A tyrosine near the end of the 5-hydroxyisourate hydrolase chain is the landmark of this site, lying in a loop that the starting nanobody reaches with all three CDRs. The rest of the site includes several histidines on strands and a set of short loops. Every structure and binding change described here comes from a computational model assessing predicted interfaces, and none is measured.

The target sequence is MSTSSTASVSTHILDTSIGRPAPGVPVSLSARGGAGWTELGTSATDTDGRCKDLPALPEGTTHVRLGFDTEAYLSAHRDSGAFFPEVTVTFAVVPGEHYHVPLLLNPFGYSVYRGS

The starting nanobody is QVQLVETGGGLVQPGGSLRLSCTASGFTYRDIYSNWVRQAPGKGLEWLSGIDVLNGNTSYVDSVKGRFTISRDNAKNTLYLQMNSLQPDDTAVYFCARVFENLSDSEDLRTYWGQGTQVTVSS

Here is the predicted structure of the unmutated complex.
Amino acid sequence: MSTSSTASVSTHILDTSIGRPAPGVPVSLSARGGAGWTELGTSATDTDGRCKDLPALPEGTTHVRLGFDTEAYLSAHRDSGAFFPEVTVTFAVVPGEHYHVPLLLNPFGYSVYRGS
Amino acid sequence: QVQLVETGGGLVQPGGSLRLSCTASGFTYRDIYSNWVRQAPGKGLEWLSGIDVLNGNTSYVDSVKGRFTISRDNAKNTLYLQMNSLQPDDTAVYFCARVFENLSDSEDLRTYWGQGTQVTVSS
């Protein structure tokens, strides 16, 4: 059982169309604890498709929103542009828990899930 | 530790059908997402289809939509690609590419590739 008073979030983007991580994708993080959504900041995926610089969640956070700005990445890798210019995921969190929430991305589909 | 075995390729006449299989073994990992990808002679990789293991949702590139069907058999840990109405430009090496999550480290997601199976469509 964790003794931390806050939740934490990480993510990983894999480009399933080529079987590799998706680098350079901007990722925004927002949090909600009561009154409304607070934008905490933006990071970007590294060469392994991970965000190492996501802001810490405020104490009292109950819900999190990840925003993936996929337009530039998909446009660079497709003749026809980006069918999914952005992907937004909202999920509930509890204090002391860690949430790894990857995005699996391809030209006409995506999957999001909580890592076990 | 995950090992993928692909079968079902071969030589087929135009308009014919083939069913590719990709069986996974070495289960210290959770199966998350699976794809079929092909590489025609002298060309780069072309993503064809994917299936989300958790909800069963599928997606296809337009060029195979309506002709190819991706599916899974969970009990056998096997991914399938049913290919109908094959044409000469479907000739390629076909790979399964499957994403697994390490049960000991949920941030350790890896894509594993089969060795590939040749599909040749010619009269």
């Amino acid at each position: 059982m964790s003794t931390s008073s806050t939740a934490s979030v990480s993510t990983h983007i894999l480009d399933t169309s080529i079987g590799r991580p998706a680098p350079g994708v901007p990722v925004s993080l927002s949090a909600r604890g009561g009154a409304g959504w607070t934008e905490l900041g933006t990071s970007a995926t590294d060469t392994d498709g991970r965000c190492k610089d996501l802001p810490a969640l405020p104490e009292g956070t109950t819900h999190v929103r990840l925003g993936f700005d996929t337009e530039a990445y998909l446009s660079a890798h497709r003749d026809s542009g980006a069918f999914f210019p952005e992907v937004t995921v909202t999920f509930a969190v509890v204090p002391g828990e860690h949430y790894h929430v990857p995005l699996l991305l391809n030209p006409f589909g995506y999957s999001v899930y909580r890592g076990s | 530790q995950v090992q993928l075995v692909e079968t079902g390729g071969g030589l087929v006449q135009p308009g014919g059908s083939l069913r590719l299989s990709c069986t996974a073994s070495g289960f210290t990992y959770r199966d998350i997402y699976s794809n079929w990808v092909r590489q025609a002679p002298g060309k780069g990789l072309e993503w064809l289809s994917g299936i989300d293991v958790l909800n069963g949702n599928t997606s296809y590139v337009d060029s195979v939509k309506g002709r190819f069907t991706i599916s899974r058999d969970n009990a056998k840990n096997t991914l399938y690609l049913q290919m109908n109405s094959l044409q000469p430009d479907d000739t390629a090496v076909y790979f399964c590419a499957r994403v697994f999550e390490n049960l000991s480290d949920s941030e350790d997601l890896r894509t594993y590739w089969g060795q590939g199976t040749q599909v040749t469509v010619s009269s």

Numbering runs sequentially along each chain and follows no antibody scheme. Each round makes one replacement in the reference, the best design so far.

When you put E101M into the binder's CDR3, predicted affinity falls. The glutamate lies against target G115 and S116 and hydrogen-bonds to S116, including its backbone. Methionine cannot reproduce those bonds, a likely cause of the loss, although the variant's pose is too uncertain to confirm it. The starting design remains the reference.

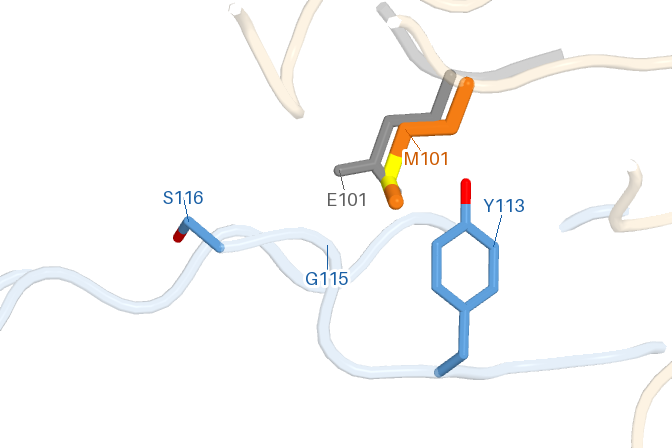
E101M is shown with target Y113, G115 and S116, the old side chain in gray, the new one in orange and the target residues in blue. Only one of the repeated predictions is pictured each time, with dashes for its possible hydrogen bonds; the text counts only contacts that most of the models share.

The I32Y variant shows sharply reduced binding in the model. In the reference, this CDR1 isoleucine rests against target Y113, the landmark tyrosine. The variant cannot be placed reliably, so it is only an inference that a long aromatic side chain is too bulky here.

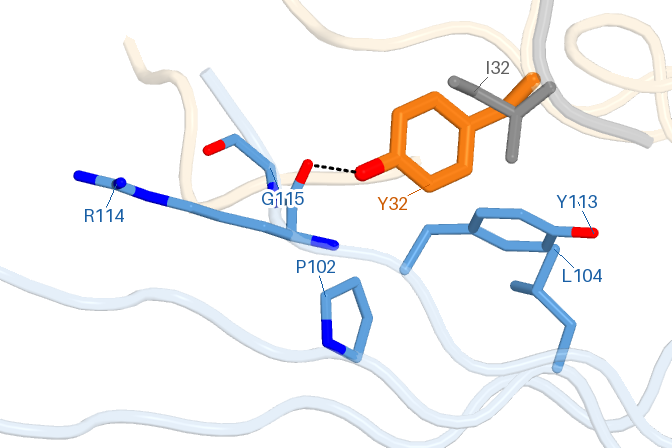
I32Y is shown with target P102, L104 and Y113 to G115.

With T111R, the binder is predicted to bind the target more readily. The CDR3 threonine touches target G19, whereas arginine reaches L14 and P21. Its long aliphatic stem probably suits these nonpolar side chains, enough to outweigh a lost contact between binder L109 and target Y113. This variant becomes the reference.

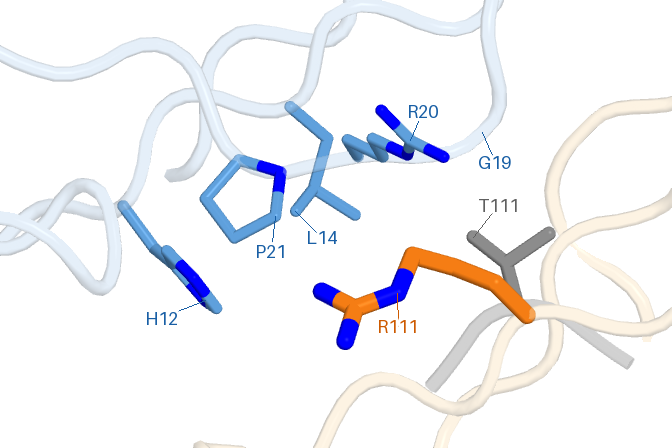
T111R appears beside target L14, G19 and P21.

After E107H, the binder is expected to show a large loss in affinity relative to the reference. This CDR3 glutamate hydrogen-bonds to target S10 and H98, lies against H100, and bonds to R50 through its own backbone. Histidine keeps all of these partners except S10, while binder W113 loses contact with target I18 and G19. A carboxylate seems better able to bridge S10 and H98 than an imidazole ring.

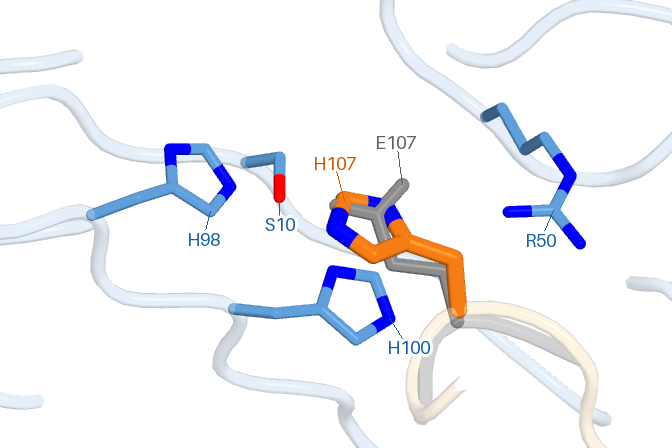
E107H is drawn among target S10, R50, H98 and H100.

Putting S106K into CDR3 lowers predicted affinity. Lysine retains the serine's contacts with target G115 and S116 and adds H100, but it also brings a positive charge close to target R114. The repulsion plausibly costs more than the added contact returns.

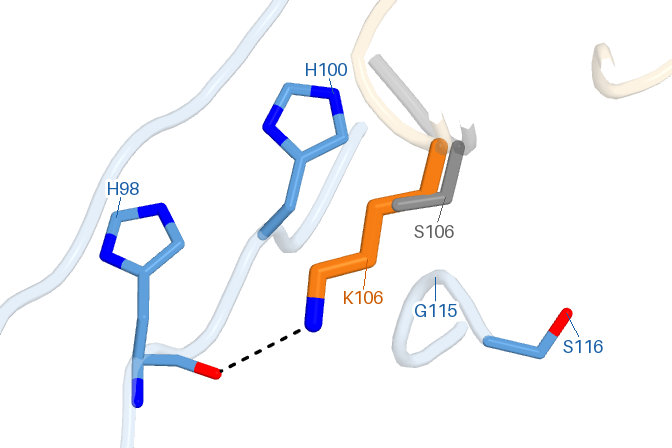
S106K is shown with target H100, G115 and S116.

The D108Y variant shows much weaker computed binding. The CDR3 aspartate only grazes target R50, and the variant has no dependable pose, so direct contacts do not explain a loss this large. The acid may complement that arginine's charge or help shape the binder's loop.

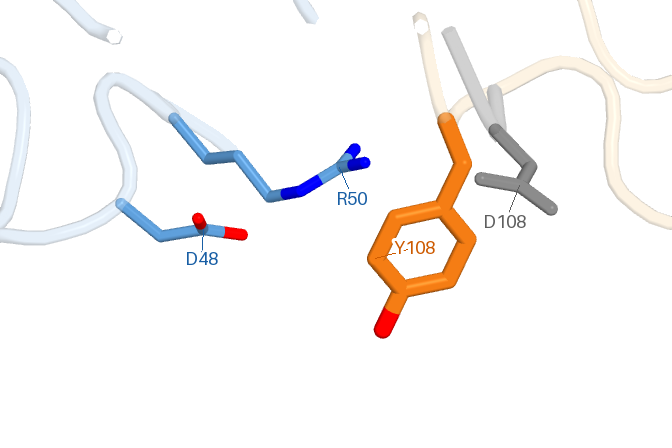
D108Y appears with target D48 and R50.

Carrying L109I, the binder is predicted to bind far less readily. The CDR3 leucine sits against target L14 and P102, and with isoleucine the model settles on no clear arrangement. The two side chains match in size and are both nonpolar, which suggests that branching next to the backbone fits poorly here.

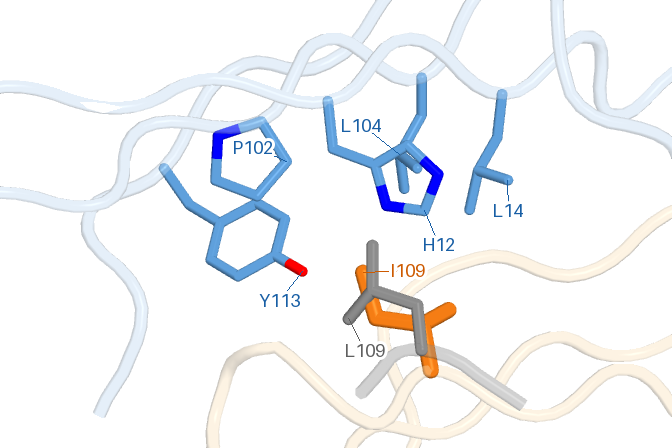
L109I is drawn with target H12, L14, P102, L104 and Y113.

After E107S, modelled affinity drops far below that of the reference. Serine is presumably too short to span target S10 and H98 as glutamate does, though its placement is uncertain. Together with the histidine result, this points to a need for both reach and the right hydrogen-bonding group.

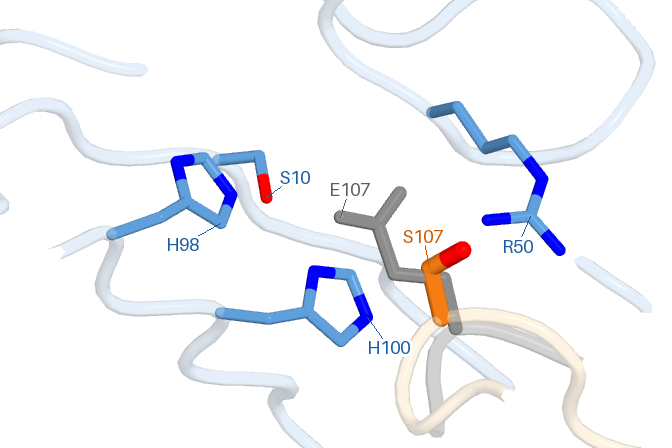
E107S is shown among target S10, R50, H98 and H100.

When you put S59W into CDR2, predicted affinity rises. In the current reference, the serine only brushes target N106, F108 and G109. Tryptophan lies against all of them and Y110, so its broad ring probably covers surface that serine leaves unused. Elsewhere, binder N35 gains a hydrogen bond to the backbone of target T16 and binder L109 meets target H12, while binder Y33 and D52 lose their packing against target S111. The reference now carries both T111R and S59W.

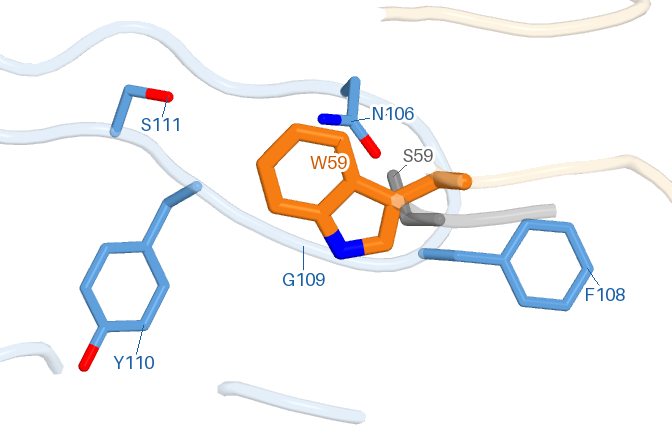
S59W appears beside target N106 and F108 to S111.

The R111S variant shows greatly reduced binding in the model. Serine gives up target L14 and P21 and touches G19, much as the original threonine does. Binder W47 and V61 also lose target F108, and binder L109 loses target H12. Arginine's reach may therefore help seat the wider interface.

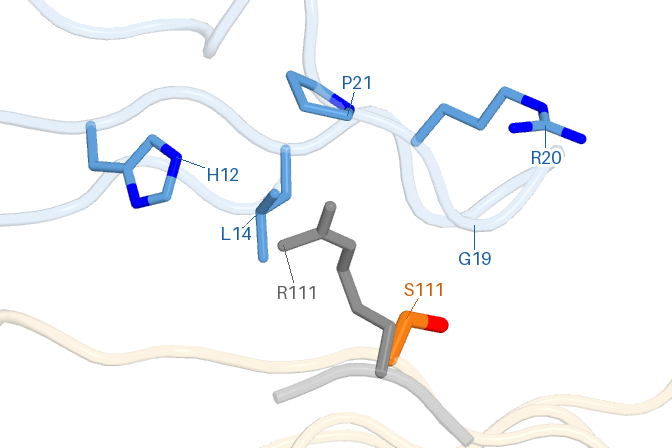
R111S is drawn with target L14, G19 and P21.

With I32F, the binder is expected to bind much less readily. No trustworthy pose shows what becomes of the isoleucine's contact with target Y113. Since phenylalanine and tyrosine both fare badly, the ring is a likelier cause than tyrosine's hydroxyl.

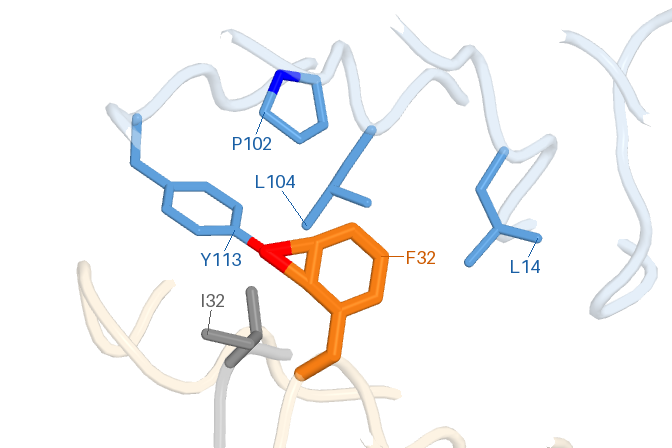
I32F is shown with target L14, P102, L104 and Y113.

After W59H, the binder shows a large predicted loss in affinity. Of the target patch under the tryptophan, histidine keeps only G109. Binder Y33 and D52 regain their packing against target S111, but binder L109 loses target H12. The smaller, more polar ring apparently covers too little.

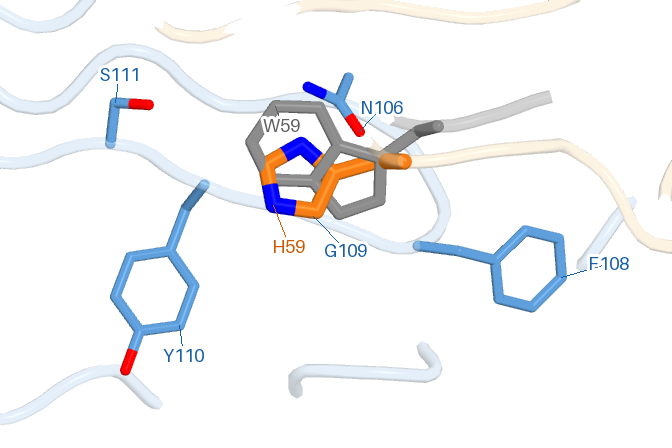
W59H appears with target N106 and F108 to S111.

When you put N35S into CDR1, predicted affinity roughly holds. Asparagine lies against target T16 and bonds to its backbone, whereas serine scarcely reaches it, and binder W59 also loses target Y110. These contacts seem to contribute little on balance. With no clear gain, the reference keeps N35.

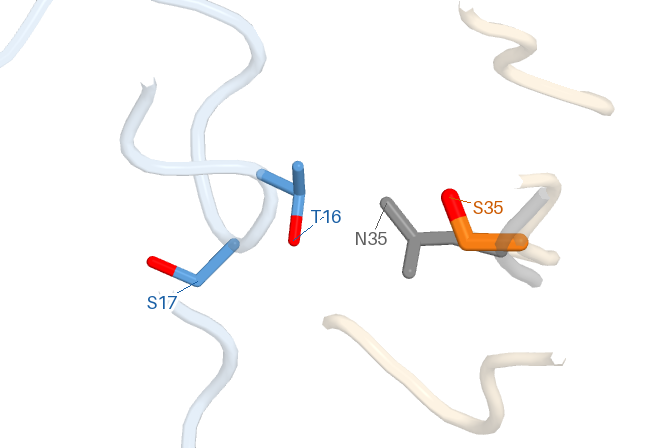
N35S is drawn beside target T16 and S17.

The R30Q variant shows far weaker computed binding. This CDR1 arginine only skims the target's tail from Y113 to S116, and glutamine keeps just a light touch on S116. Binder N35 loses its bond to target T16, and binder V61 loses target F108. Such modest changes hardly account for the outcome, so the missing positive charge may matter.

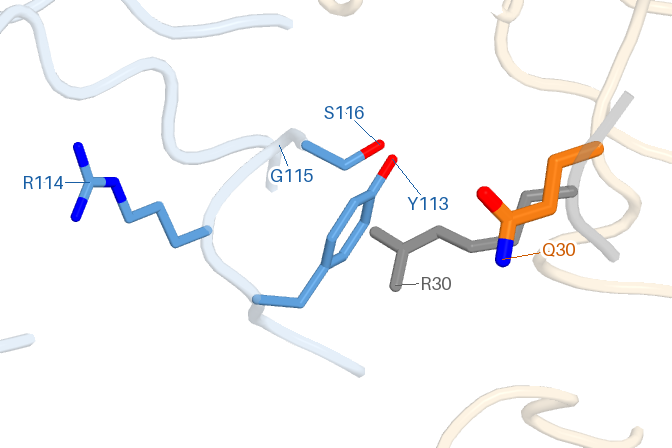
R30Q is shown with target Y113 to S116.

Given W59Y, the binder is predicted to bind far less readily. Tyrosine touches target G109 and hydrogen-bonds to the backbone of Y110, but gives up the rest of tryptophan's packing. Binder D52 regains packing against target S111, while binder N35 loses target T16 and binder W47 loses target F108. A new hydrogen bond appears to be a poor exchange for the breadth of the indole.

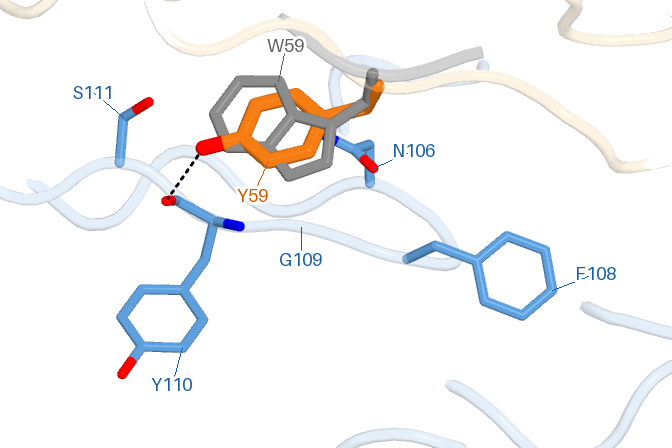
W59Y appears beside target N106 and F108 to S111.

After L54K, expected affinity falls steeply from that of the reference. This CDR2 leucine rests against target Y113, and the lysine variant cannot be positioned with confidence. A flexible, charged side chain probably makes a poorer partner for that ring in this setting.

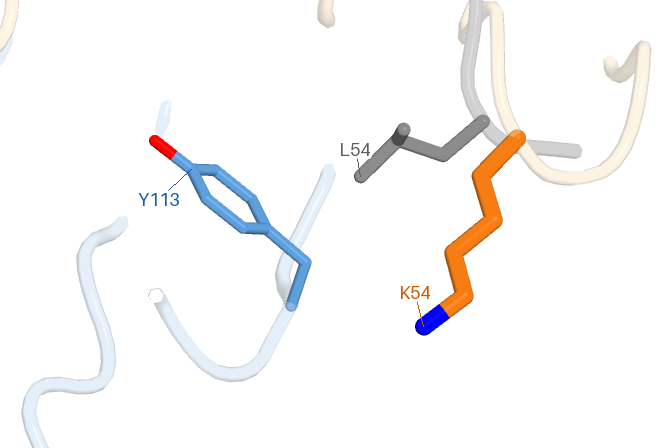
L54K is drawn with target Y113.

Putting R30K into the binder leaves predicted affinity about level. Lysine exchanges arginine's glancing contacts along the target's tail for a hydrogen bond to S116. Set beside the glutamine result, this supports the inference that positive charge is what counts here. The reference keeps R30.

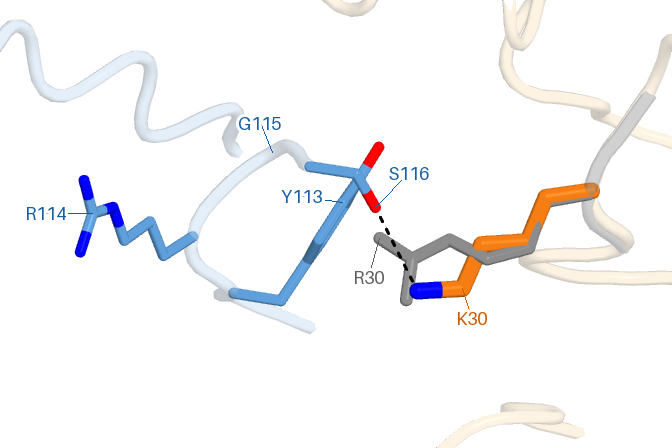
R30K is shown with target Y113 to S116.

The best design overall is the starting nanobody with T111R and S59W. It is predicted to bind far better than the start, and its interface is modelled with confidence.

Its sequence is QVQLVETGGGLVQPGGSLRLSCTASGFTYRDIYSNWVRQAPGKGLEWLSGIDVLNGNTWYVDSVKGRFTISRDNAKNTLYLQMNSLQPDDTAVYFCARVFENLSDSEDLRRYWGQGTQVTVSS

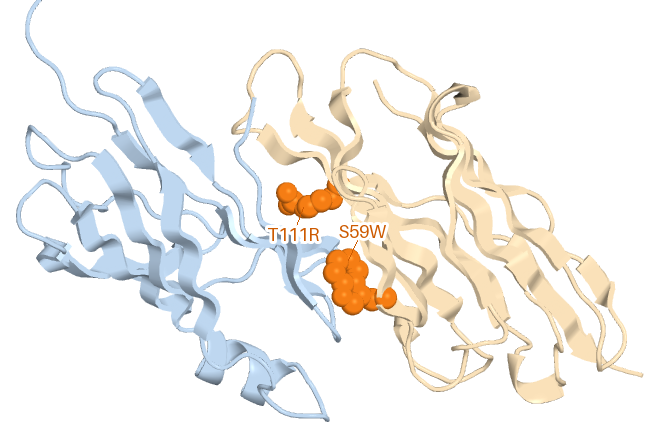
The whole final complex is shown with the target in pale blue, the binder in pale orange, and the side chains introduced by S59W and T111R as orange spheres.

Against this target, the predictions favor added reach or breadth at two binder positions. Position 59 does best with tryptophan spread over target N106 and F108 to Y110, where serine, histidine and tyrosine all fall short. Position 111 does best with a long side chain, arginine among those tried, that extends to target L14 and P21.

They also favor keeping the binder's CDR3 acids: E107 to bridge target S10 and H98, E101 to bond with target S116, and D108 near target R50, though its role is unclear. The aliphatic contacts appear equally particular, with binder I32 and L54 against target Y113 and binder L109 against target H12, L14 and P102. Binder position 30 accepts either arginine or lysine, and position 35 either asparagine or serine. Binder Y33, W47, D52, V61, V99 and W113 also touch the target, but no round tests them.

The binder changes that the predictions argue against are aromatic rings at 32, isoleucine at 109, loss of the positive charge at 30, and lysine either at 54 or at 106, where it approaches target R114.